# Antibody Fv mutations at the interface with a putative pre-16S rRNA nuclease

Target, a putative pre-16S rRNA nuclease from Candidatus Shapirobacteria: MNLLGLDYGKVKIGLAFADGELAEPLKVIYRPDLLEQIAEVCRELKIEKLIMGISEGQSAVKTKEFAITLIDAVGLPIEYQDETLTSQEAVAKMKEVGKRVKDEDAISAALILQGYLDGQSNNITI

Starting Fv, numbered sequentially along each chain: VH: QVQLVQSGAEVKKPGSSVKVSCKTSGGDSERYLINWVRQAPGQGPEWMGRVLPLIEVANYAQKFQGRITITADKSTSTAYMELSSLTSEDTAIYYCARRDHPGSYSFFAYWGQGTLVTVSS VL: QSVLTQPPSASGTPGQRVTISCSGSSSNKFSNDLNWYQHLPGTAPKLLMSSNSNRPSGVPARFSGSKSGTSASLAISGLRSEDEADYYCASFDFRPAVRVFGGGTKLTVL

Structure prediction before any mutation:
Amino acid sequence: MNLLGLDYGKVKIGLAFADGELAEPLKVIYRPDLLEQIAEVCRELKIEKLIMGISEGQSAVKTKEFAITLIDAVGLPIEYQDETLTSQEAVAKMKEVGKRVKDEDAISAALILQGYLDGQSNNITI
Amino acid sequence: QVQLVQSGAEVKKPGSSVKVSCKTSGGDSERYLINWVRQAPGQGPEWMGRVLPLIEVANYAQKFQGRITITADKSTSTAYMELSSLTSEDTAIYYCARRDHPGSYSFFAYWGQGTLVTVSS
Amino acid sequence: QSVLTQPPSASGTPGQRVTISCSGSSSNKFSNDLNWYQHLPGTAPKLLMSSNSNRPSGVPARFSGSKSGTSASLAISGLRSEDEADYYCASFDFRPAVRVFGGGTKLTVL
Repeated sequence: MNLLGLDYGKVKIGLAFADGELAEPLKVIYRPDLLEQIAEVCRELKIEKLIMGISEGQSAVKTKEFAITLIDAVGLPIEYQDETLTSQEAVAKMKEVGKRVKDEDAISAALILQGYLDGQSNNITI
Repeated sequence: QVQLVQSGAEVKKPGSSVKVSCKTSGGDSERYLINWVRQAPGQGPEWMGRVLPLIEVANYAQKFQGRITITADKSTSTAYMELSSLTSEDTAIYYCARRDHPGSYSFFAYWGQGTLVTVSS
Repeated sequence: QSVLTQPPSASGTPGQRVTISCSGSSSNKFSNDLNWYQHLPGTAPKLLMSSNSNRPSGVPARFSGSKSGTSASLAISGLRSEDEADYYCASFDFRPAVRVFGGGTKLTVL
């Protein structure tokens, strides 16, 4: 199953990809036209499900507002991954992979996606 | 089978508010976006906003921002659209609508029967 | 409001093929997926075509849709009196992230 991980931010969004058990950082996308850029990536990579990082508080509100717009735009299932459940082993692996990559938000998206692949969290499919 | 049943027609005075309900039937109804669309006489349909009942989050068309509130009550499988500061330009049939399943490209497969709102003195 | 442009009317005789166009403004960023709705007065709109050319179950095969660039078409072959209705196109506009409809085309069967 082709998965896209997203680390939502108000200025930029980190993207990650998985087609197996290991998440890889993909890229960071910037305003304007974030929704159109995600839709294009979904089409190009034949994405079947999106995994969005979520934390508590006001950040979660903005993430949820973006998510329902994104569902309307791409028509793909979205699950939320609790960002506070990242394992130390996953963090260490991504730091080694990401030493050559300056795009910390793409690494954060990969950590979110890896957390989903490694286990269970408070996931909501929409 | 999915069915959307709306509240009845209303006659309102300018400056007042209206709240239209949309009750959905069928399993997992809270997982589907409920969209609100209106159609005024002689005009095409106009999208107003959407809500996802499961997480109780809504977005609105910019035209209605500040006058519209869309909510959902998961326990009754009912979505609501409230429009305030009504004028005669708000006279229209109001519809709720949703897609047939998650990941579907059929954007509005199911529609409510419509609710006529007439704004007159 | 709406930036999807349709002719306000179309007509044909029984058995004829009729096309209804839908085009977007160059100032908007529409998705590739366009839907068509049939609307009979006094009833709710019905989904007629999804994703430009997909025909939902129960829609007669004489309805077809296509898209080329920013323009889309609904075609009705073998026109019947029951096809007299209003027809609307709809799409998602990425900027400003909303759903938009065309102004509608009233189809008259002569």

All structures and binding changes were predicted by a computational model, not measured.

## Candidate 1

The mutation was N to W at heavy-chain position 59 (CDR-H2). N59 had rested against I68 and hydrogen-bonded to T69, both in a target helix. Introducing W greatly decreased predicted affinity relative to the starting template. No reliable binding mode emerged; the indole was probably too bulky for this site.

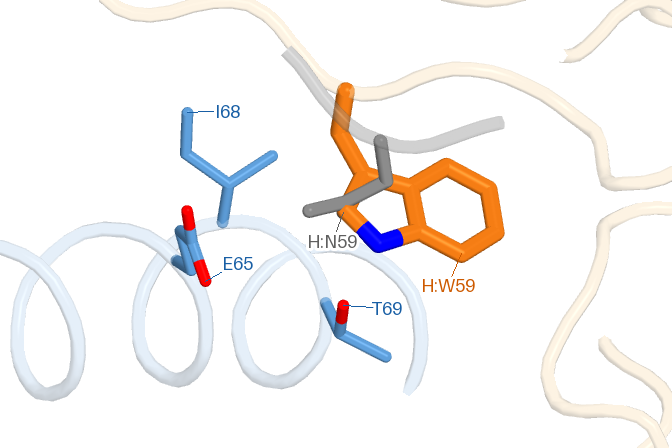
Heavy-chain N to W at position 59, with the old side chain gray, the new one orange and target E65, I68 and T69 blue. Throughout, dashed lines are the polar contacts of just the one model drawn; a bond that most other predictions lack is treated as absent in the text.

## Candidate 2

N to W at heavy-chain position 59 was paired with K to Y at light-chain position 29 (CDR-L1), whose lysine had formed a salt bridge with target E36. Binding-wise, the variant was predicted to be severely impaired. Its placement was uncertain, and because W59 alone had a similar effect, the contribution of Y29 could not be judged.

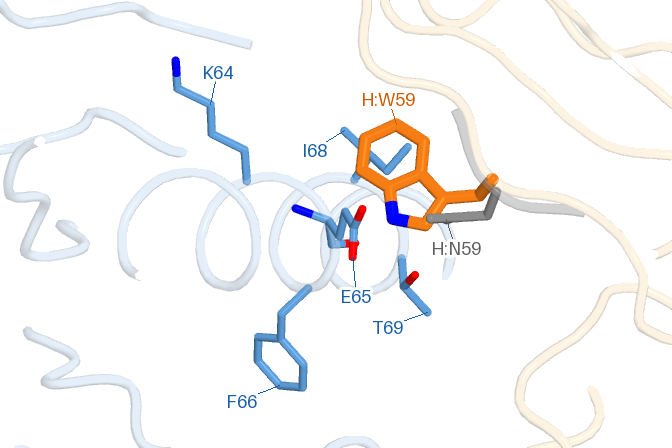
Heavy-chain N to W at position 59, overlaid on the earlier pose near target K64, E65, F66, I68 and T69.

## Candidate 3

N to M at heavy-chain position 59 replaced the amide that contacted target I68 and T69. The model indicated that this made the Fv bind worse. M59 touched T69 without a hydrogen bond and left I68, while heavy-chain G103 lost its backbone hydrogen bond to target G75. Flexible methionine apparently fitted but could not supply asparagine's polar contact.

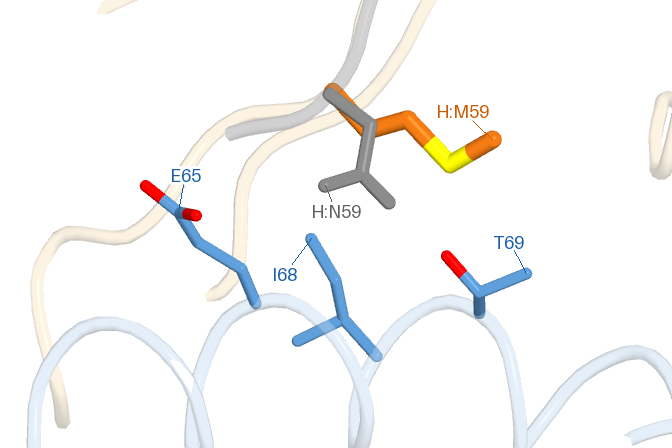
Heavy-chain N to M at position 59, near target E65, I68 and T69.

## Candidate 4

The mutation was V to R at heavy-chain position 57 (CDR-H2), where valine had lain against target K64, E65 and I68. The variant was expected to bind far more weakly than the template. It could not be placed reliably. A long cation probably suited neither hydrophobic I68 nor the like charge of K64, despite the nearby E65.

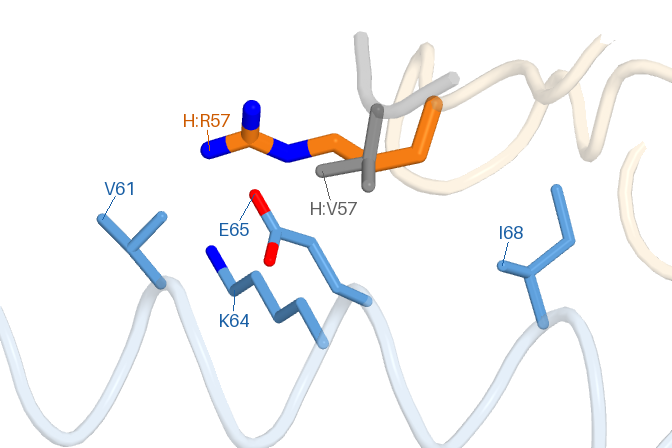
Heavy-chain V to R at position 57, near target V61, K64, E65 and I68.

## Candidate 5

N to Y at heavy-chain position 59 accompanied F to N at light-chain position 92 (CDR-L3). N59 had contacted target I68 and T69, and F92 had covered target D72 and A73. Together they sharply decreased predicted affinity. No dependable complex was obtained; crowding at 59, lost aromatic packing at 92, or both could have been responsible.

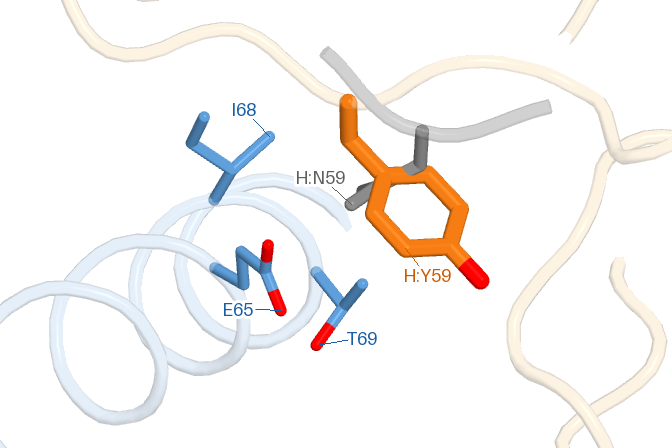
Heavy-chain N to Y at position 59, near target E65, I68 and T69.

## Candidate 6

N to H at heavy-chain position 59 put an imidazole in place of the hydrogen-bond partner of target T69. Modelled binding was strongly impaired, and the pose was unresolved. Histidine can form hydrogen bonds, so the site seemed to demand asparagine's size and geometry as well as polarity.

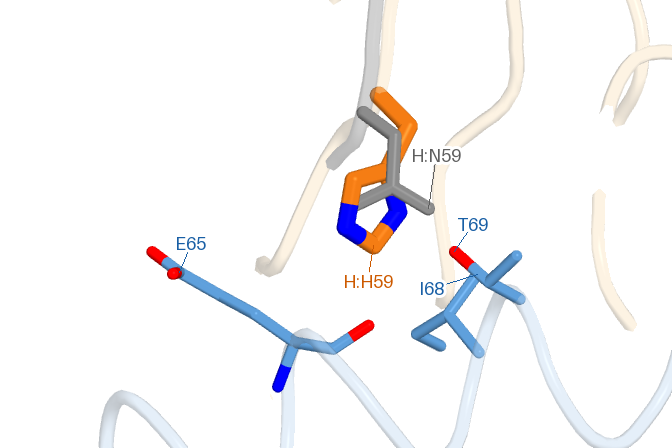
Heavy-chain N to H at position 59, near target E65, I68 and T69.

## Candidate 7

The heavy-chain mutations were R to A at position 31 (CDR-H1) and R to S at position 50 (CDR-H2). R31 had grazed target T125 and I126; R50 had hydrogen-bonded to target T69 and formed a salt bridge with D72. The pair made predicted binding much worse, with no trustworthy pose. Losing R50's charge and reach was a plausible cause, although neither mutation was tested alone.

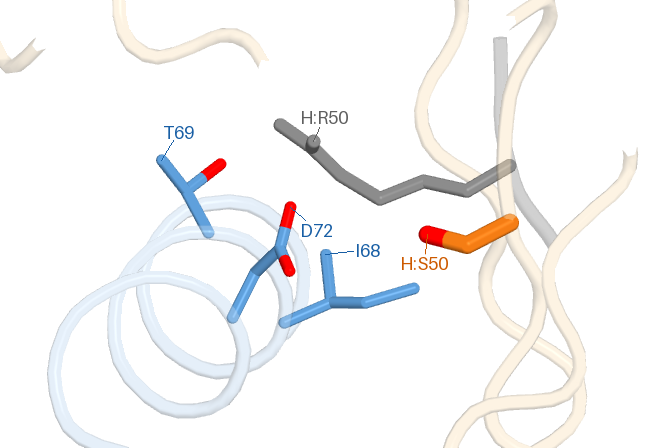
Heavy-chain R to S at position 50, near target I68, T69 and D72.

## Candidate 8

N to E at heavy-chain position 59 exchanged the neutral amide beside target I68 and T69 for a longer carboxylate. Far weaker binding than the template's was expected. No clear arrangement emerged. Extra length may have hurt, as with the other replacements here, perhaps compounded by repulsion from target E65 and D72.

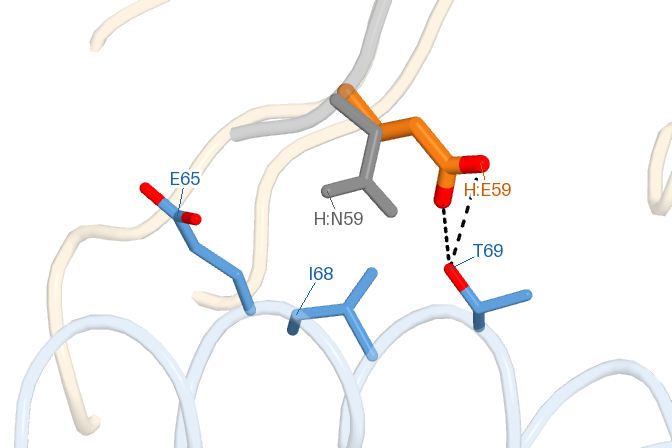
Heavy-chain N to E at position 59, near target E65, I68 and T69.

## Candidate 9

Y to S at heavy-chain position 105 (CDR-H3) was combined with R to H at light-chain position 99 (CDR-L3). Y105 had only brushed target V74 and L76; light-chain R99 had engaged target D72 through packing, a salt bridge and a backbone hydrogen bond. Introducing both increased predicted affinity, and this candidate became the template.

S105 made no persistent contact, while H99 lay against D72 and hydrogen-bonded to it. Heavy-chain L52 lost contact with target I126. A second arginine at D72, alongside heavy-chain R50, was apparently dispensable, but the contacts did not explain the gain and neither mutation could be credited alone.

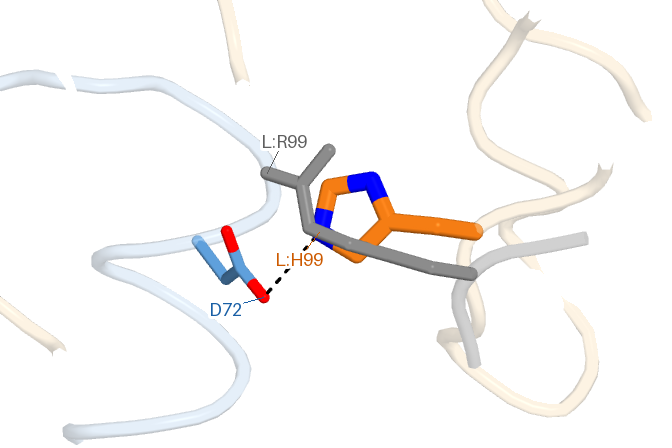
Light-chain R to H at position 99, beside target D72.

## Candidate 10

The CDR-H3 mutations were G to S at heavy-chain position 103 and A to Q at position 109. G103 had shared a backbone hydrogen bond with target G75, whereas A109 had no lasting contact. Predicted binding was essentially unchanged, and the template was retained. S103 traded the G75 bond for contact with target loop residues L76 and P77, possibly an even exchange. Q109 stayed out of the interface.

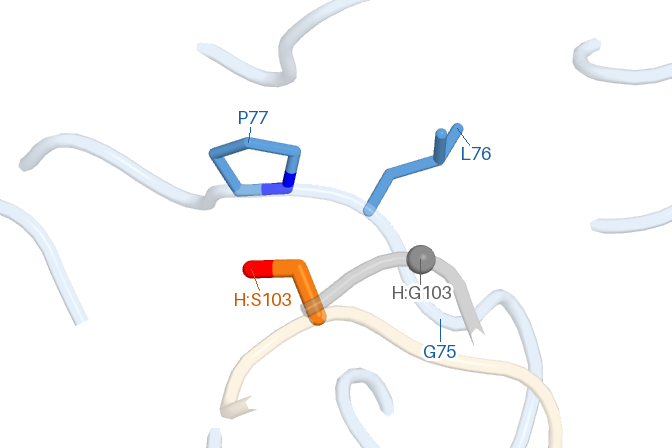
Heavy-chain G to S at position 103, near target G75, L76 and P77, with the earlier binder overlaid on the new pose.

## Candidate 11

L to G at heavy-chain position 54 (CDR-H2) accompanied F to N at light-chain position 94 (CDR-L3). L54 had no consistent contact in the template, while F94 had lain across target L35, E36, A39 and A73. In the model, these mutations made binding much worse and left the pose undefined. Asparagine probably covered this largely nonpolar patch poorly, though glycine may also have loosened CDR-H2.

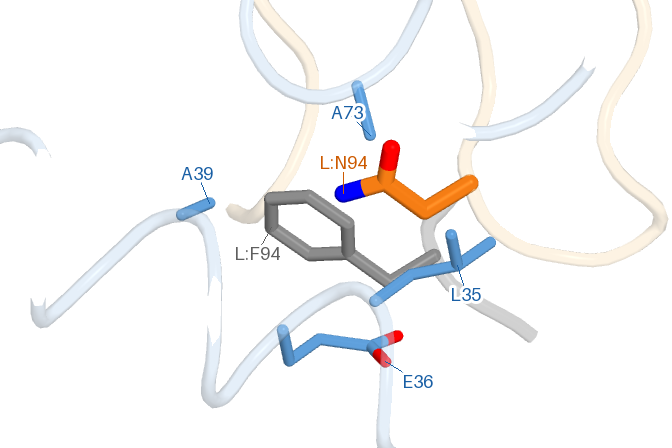
Light-chain F to N at position 94, near target L35, E36, A39 and A73.

## Candidate 12

The mutation was N to D at light-chain position 32 (CDR-L1), which had been in marginal contact with target R43. The variant was expected to bind more weakly than the template. D32 formed a salt bridge with R43, but heavy-chain R50 stopped pressing against target T69 and D72, and heavy-chain L33 left D72. The peripheral charge pair may have come at the expense of central packing.

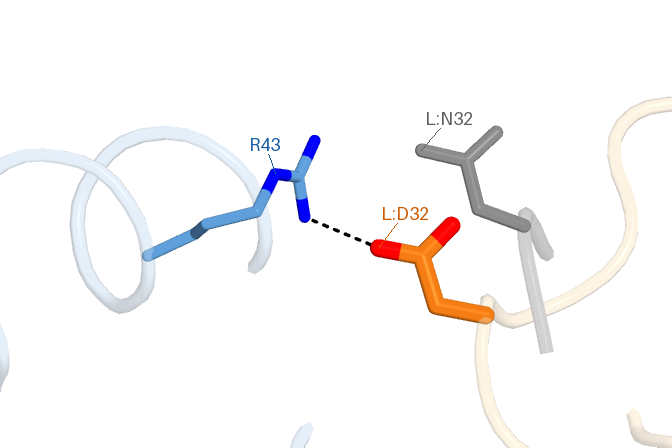
Light-chain N to D at position 32, beside target R43.

## Candidate 13

V to L at heavy-chain position 57 was paired with N to L at light-chain position 32. V57 had contacted target K64, E65 and I68, and N32 had skimmed target R43. The pair decreased predicted affinity. L57 kept valine's partners and L32 leaned on R43, but heavy-chain R50 and L33 lost the same packing as in candidate 12. Closer engagement of R43 may again have shifted the Fv, although L57 could also have contributed.

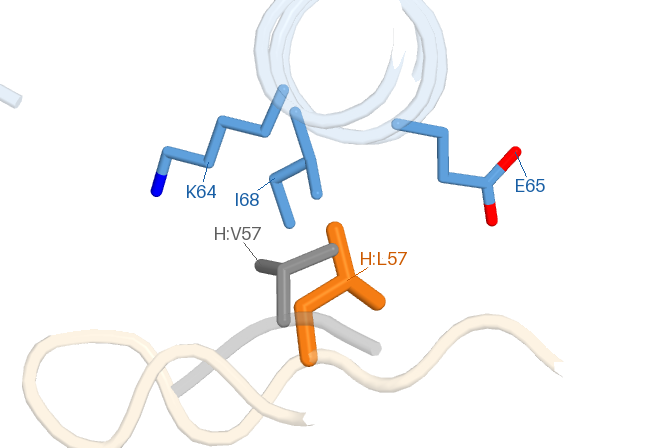
Heavy-chain V to L at position 57, near target K64, E65 and I68.

## Candidate 14

G to Y at heavy-chain position 103 added an aromatic side chain where the backbone had hydrogen-bonded to target G75. Computed binding was greatly improved, and this candidate became the template.

Y103 gave up the G75 bond, nestled against target L76, P77 and the C-terminal I126, and hydrogen-bonded to the I126 backbone. Heavy-chain L52 regained I126, and heavy-chain R50 gained contact with target I68 and a hydrogen bond to T69. Tyrosine probably bridged the nonpolar loop and the terminus, which the smaller serine had not reached.

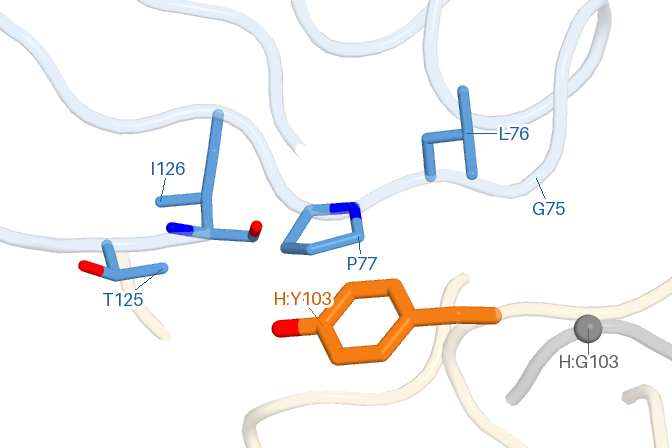
Heavy-chain G to Y at position 103, near target G75, L76, P77, T125 and I126, with the earlier binder overlaid on the new pose.

## Candidate 15

R to K at heavy-chain position 31 accompanied F to I at light-chain position 94. In the template, R31 had hydrogen-bonded to the target T125 backbone, and F94 had covered target L35, E36, A39 and A73. Together the mutations made predicted binding far worse.

K31 had no stable contact and I94 no longer reached A39. The hydrogen bonds from heavy-chain Y103 to target I126 and from heavy-chain R50 to target T69 also disappeared. Both the guanidinium and the broad ring may have mattered; their effects were not separated.

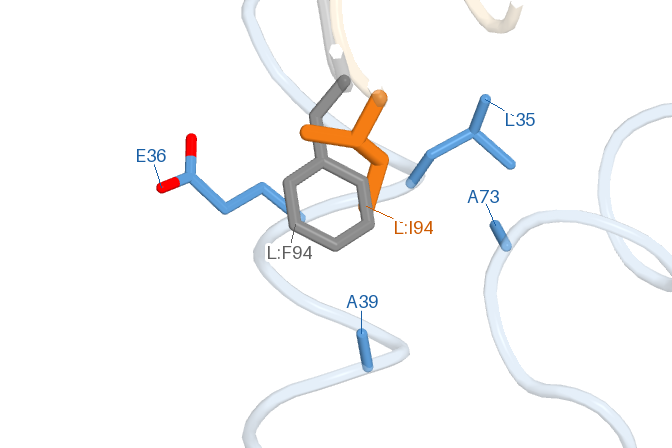
Light-chain F to I at position 94, near target L35, E36, A39 and A73.

## Candidate 16

Y to M at heavy-chain position 103 replaced the ring that contacted target L76, P77 and I126. The variant was expected to bind less tightly than the template. M103 touched target E48 and L76 and restored the G75 backbone bond, but lost P77 and I126. Hydrophobicity alone seemed insufficient without tyrosine's shape and hydroxyl.

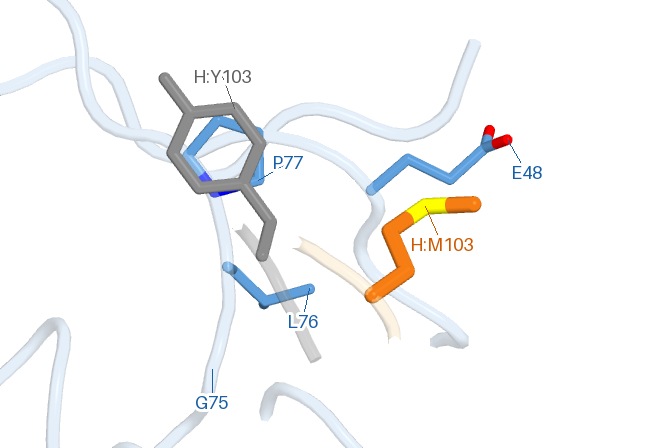
Heavy-chain Y to M at position 103, near target E48, G75, L76 and P77, with the earlier binder overlaid on the new pose.

## Candidate 17

The heavy-chain mutations were V to L at position 57, which had contacted target K64, E65 and I68, and Y to I at position 103, which had spanned target L76, P77 and I126. Introducing both greatly decreased predicted affinity, and no credible pose remained. Shorter, branched isoleucine probably could not reproduce tyrosine's reach, though L57 may have shared responsibility.

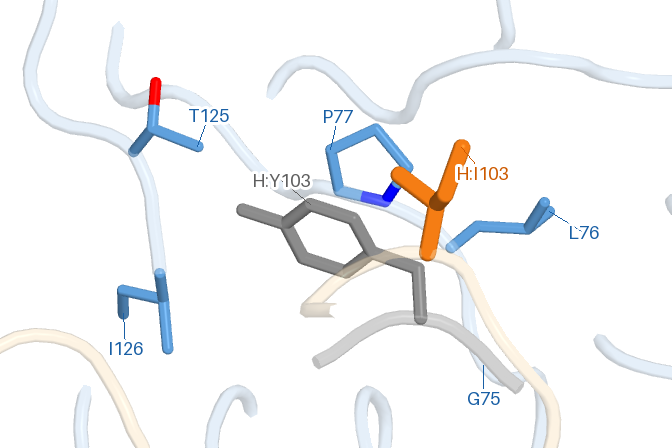
Heavy-chain Y to I at position 103, near target G75, L76, P77, T125 and I126.

## Best design and target preferences

Candidate 14 was the best overall, with a confidently modelled interface and far stronger predicted binding than the starting Fv. It carried G to Y at heavy-chain position 103, Y to S at heavy-chain position 105 and R to H at light-chain position 99.

Its sequence was: VH: QVQLVQSGAEVKKPGSSVKVSCKTSGGDSERYLINWVRQAPGQGPEWMGRVLPLIEVANYAQKFQGRITITADKSTSTAYMELSSLTSEDTAIYYCARRDHPYSSSFFAYWGQGTLVTVSS VL: QSVLTQPPSASGTPGQRVTISCSGSSSNKFSNDLNWYQHLPGTAPKLLMSSNSNRPSGVPARFSGSKSGTSASLAISGLRSEDEADYYCASFDFRPAVHVFGGGTKLTVL

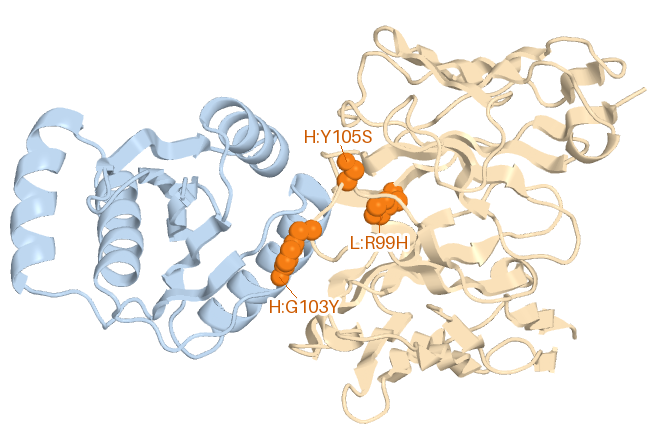
The final complex, with the target pale blue, the binder pale orange and side chains differing from the start as orange spheres.

Along the target helix bearing I68, T69 and D72, the predictions favored compact heavy-chain residues: hydrophobic V57 and the amide of N59. Acidic D72 was met by heavy-chain R50 and R99 through salt bridges, and by light-chain H99 and heavy-chain S106 through hydrogen bonds. Target L76, P77 and I126 were best served by tyrosine at heavy-chain position 103, with heavy-chain R31 bonding to the T125 backbone. Light-chain F92 and F94 provided aromatic cover around target A73, F94 extending to L35 and A39, while light-chain K29 and R95 paired with target E36 and D33.

The predictions argued against larger residues at heavy-chain position 59, arginine at 57, aliphatic substitutes for Y103, and reaching for target R43 at the cost of central packing. Replacing heavy-chain R31 or R50, or light-chain F92 or F94, also appeared unfavorable, although that evidence came only from paired mutations.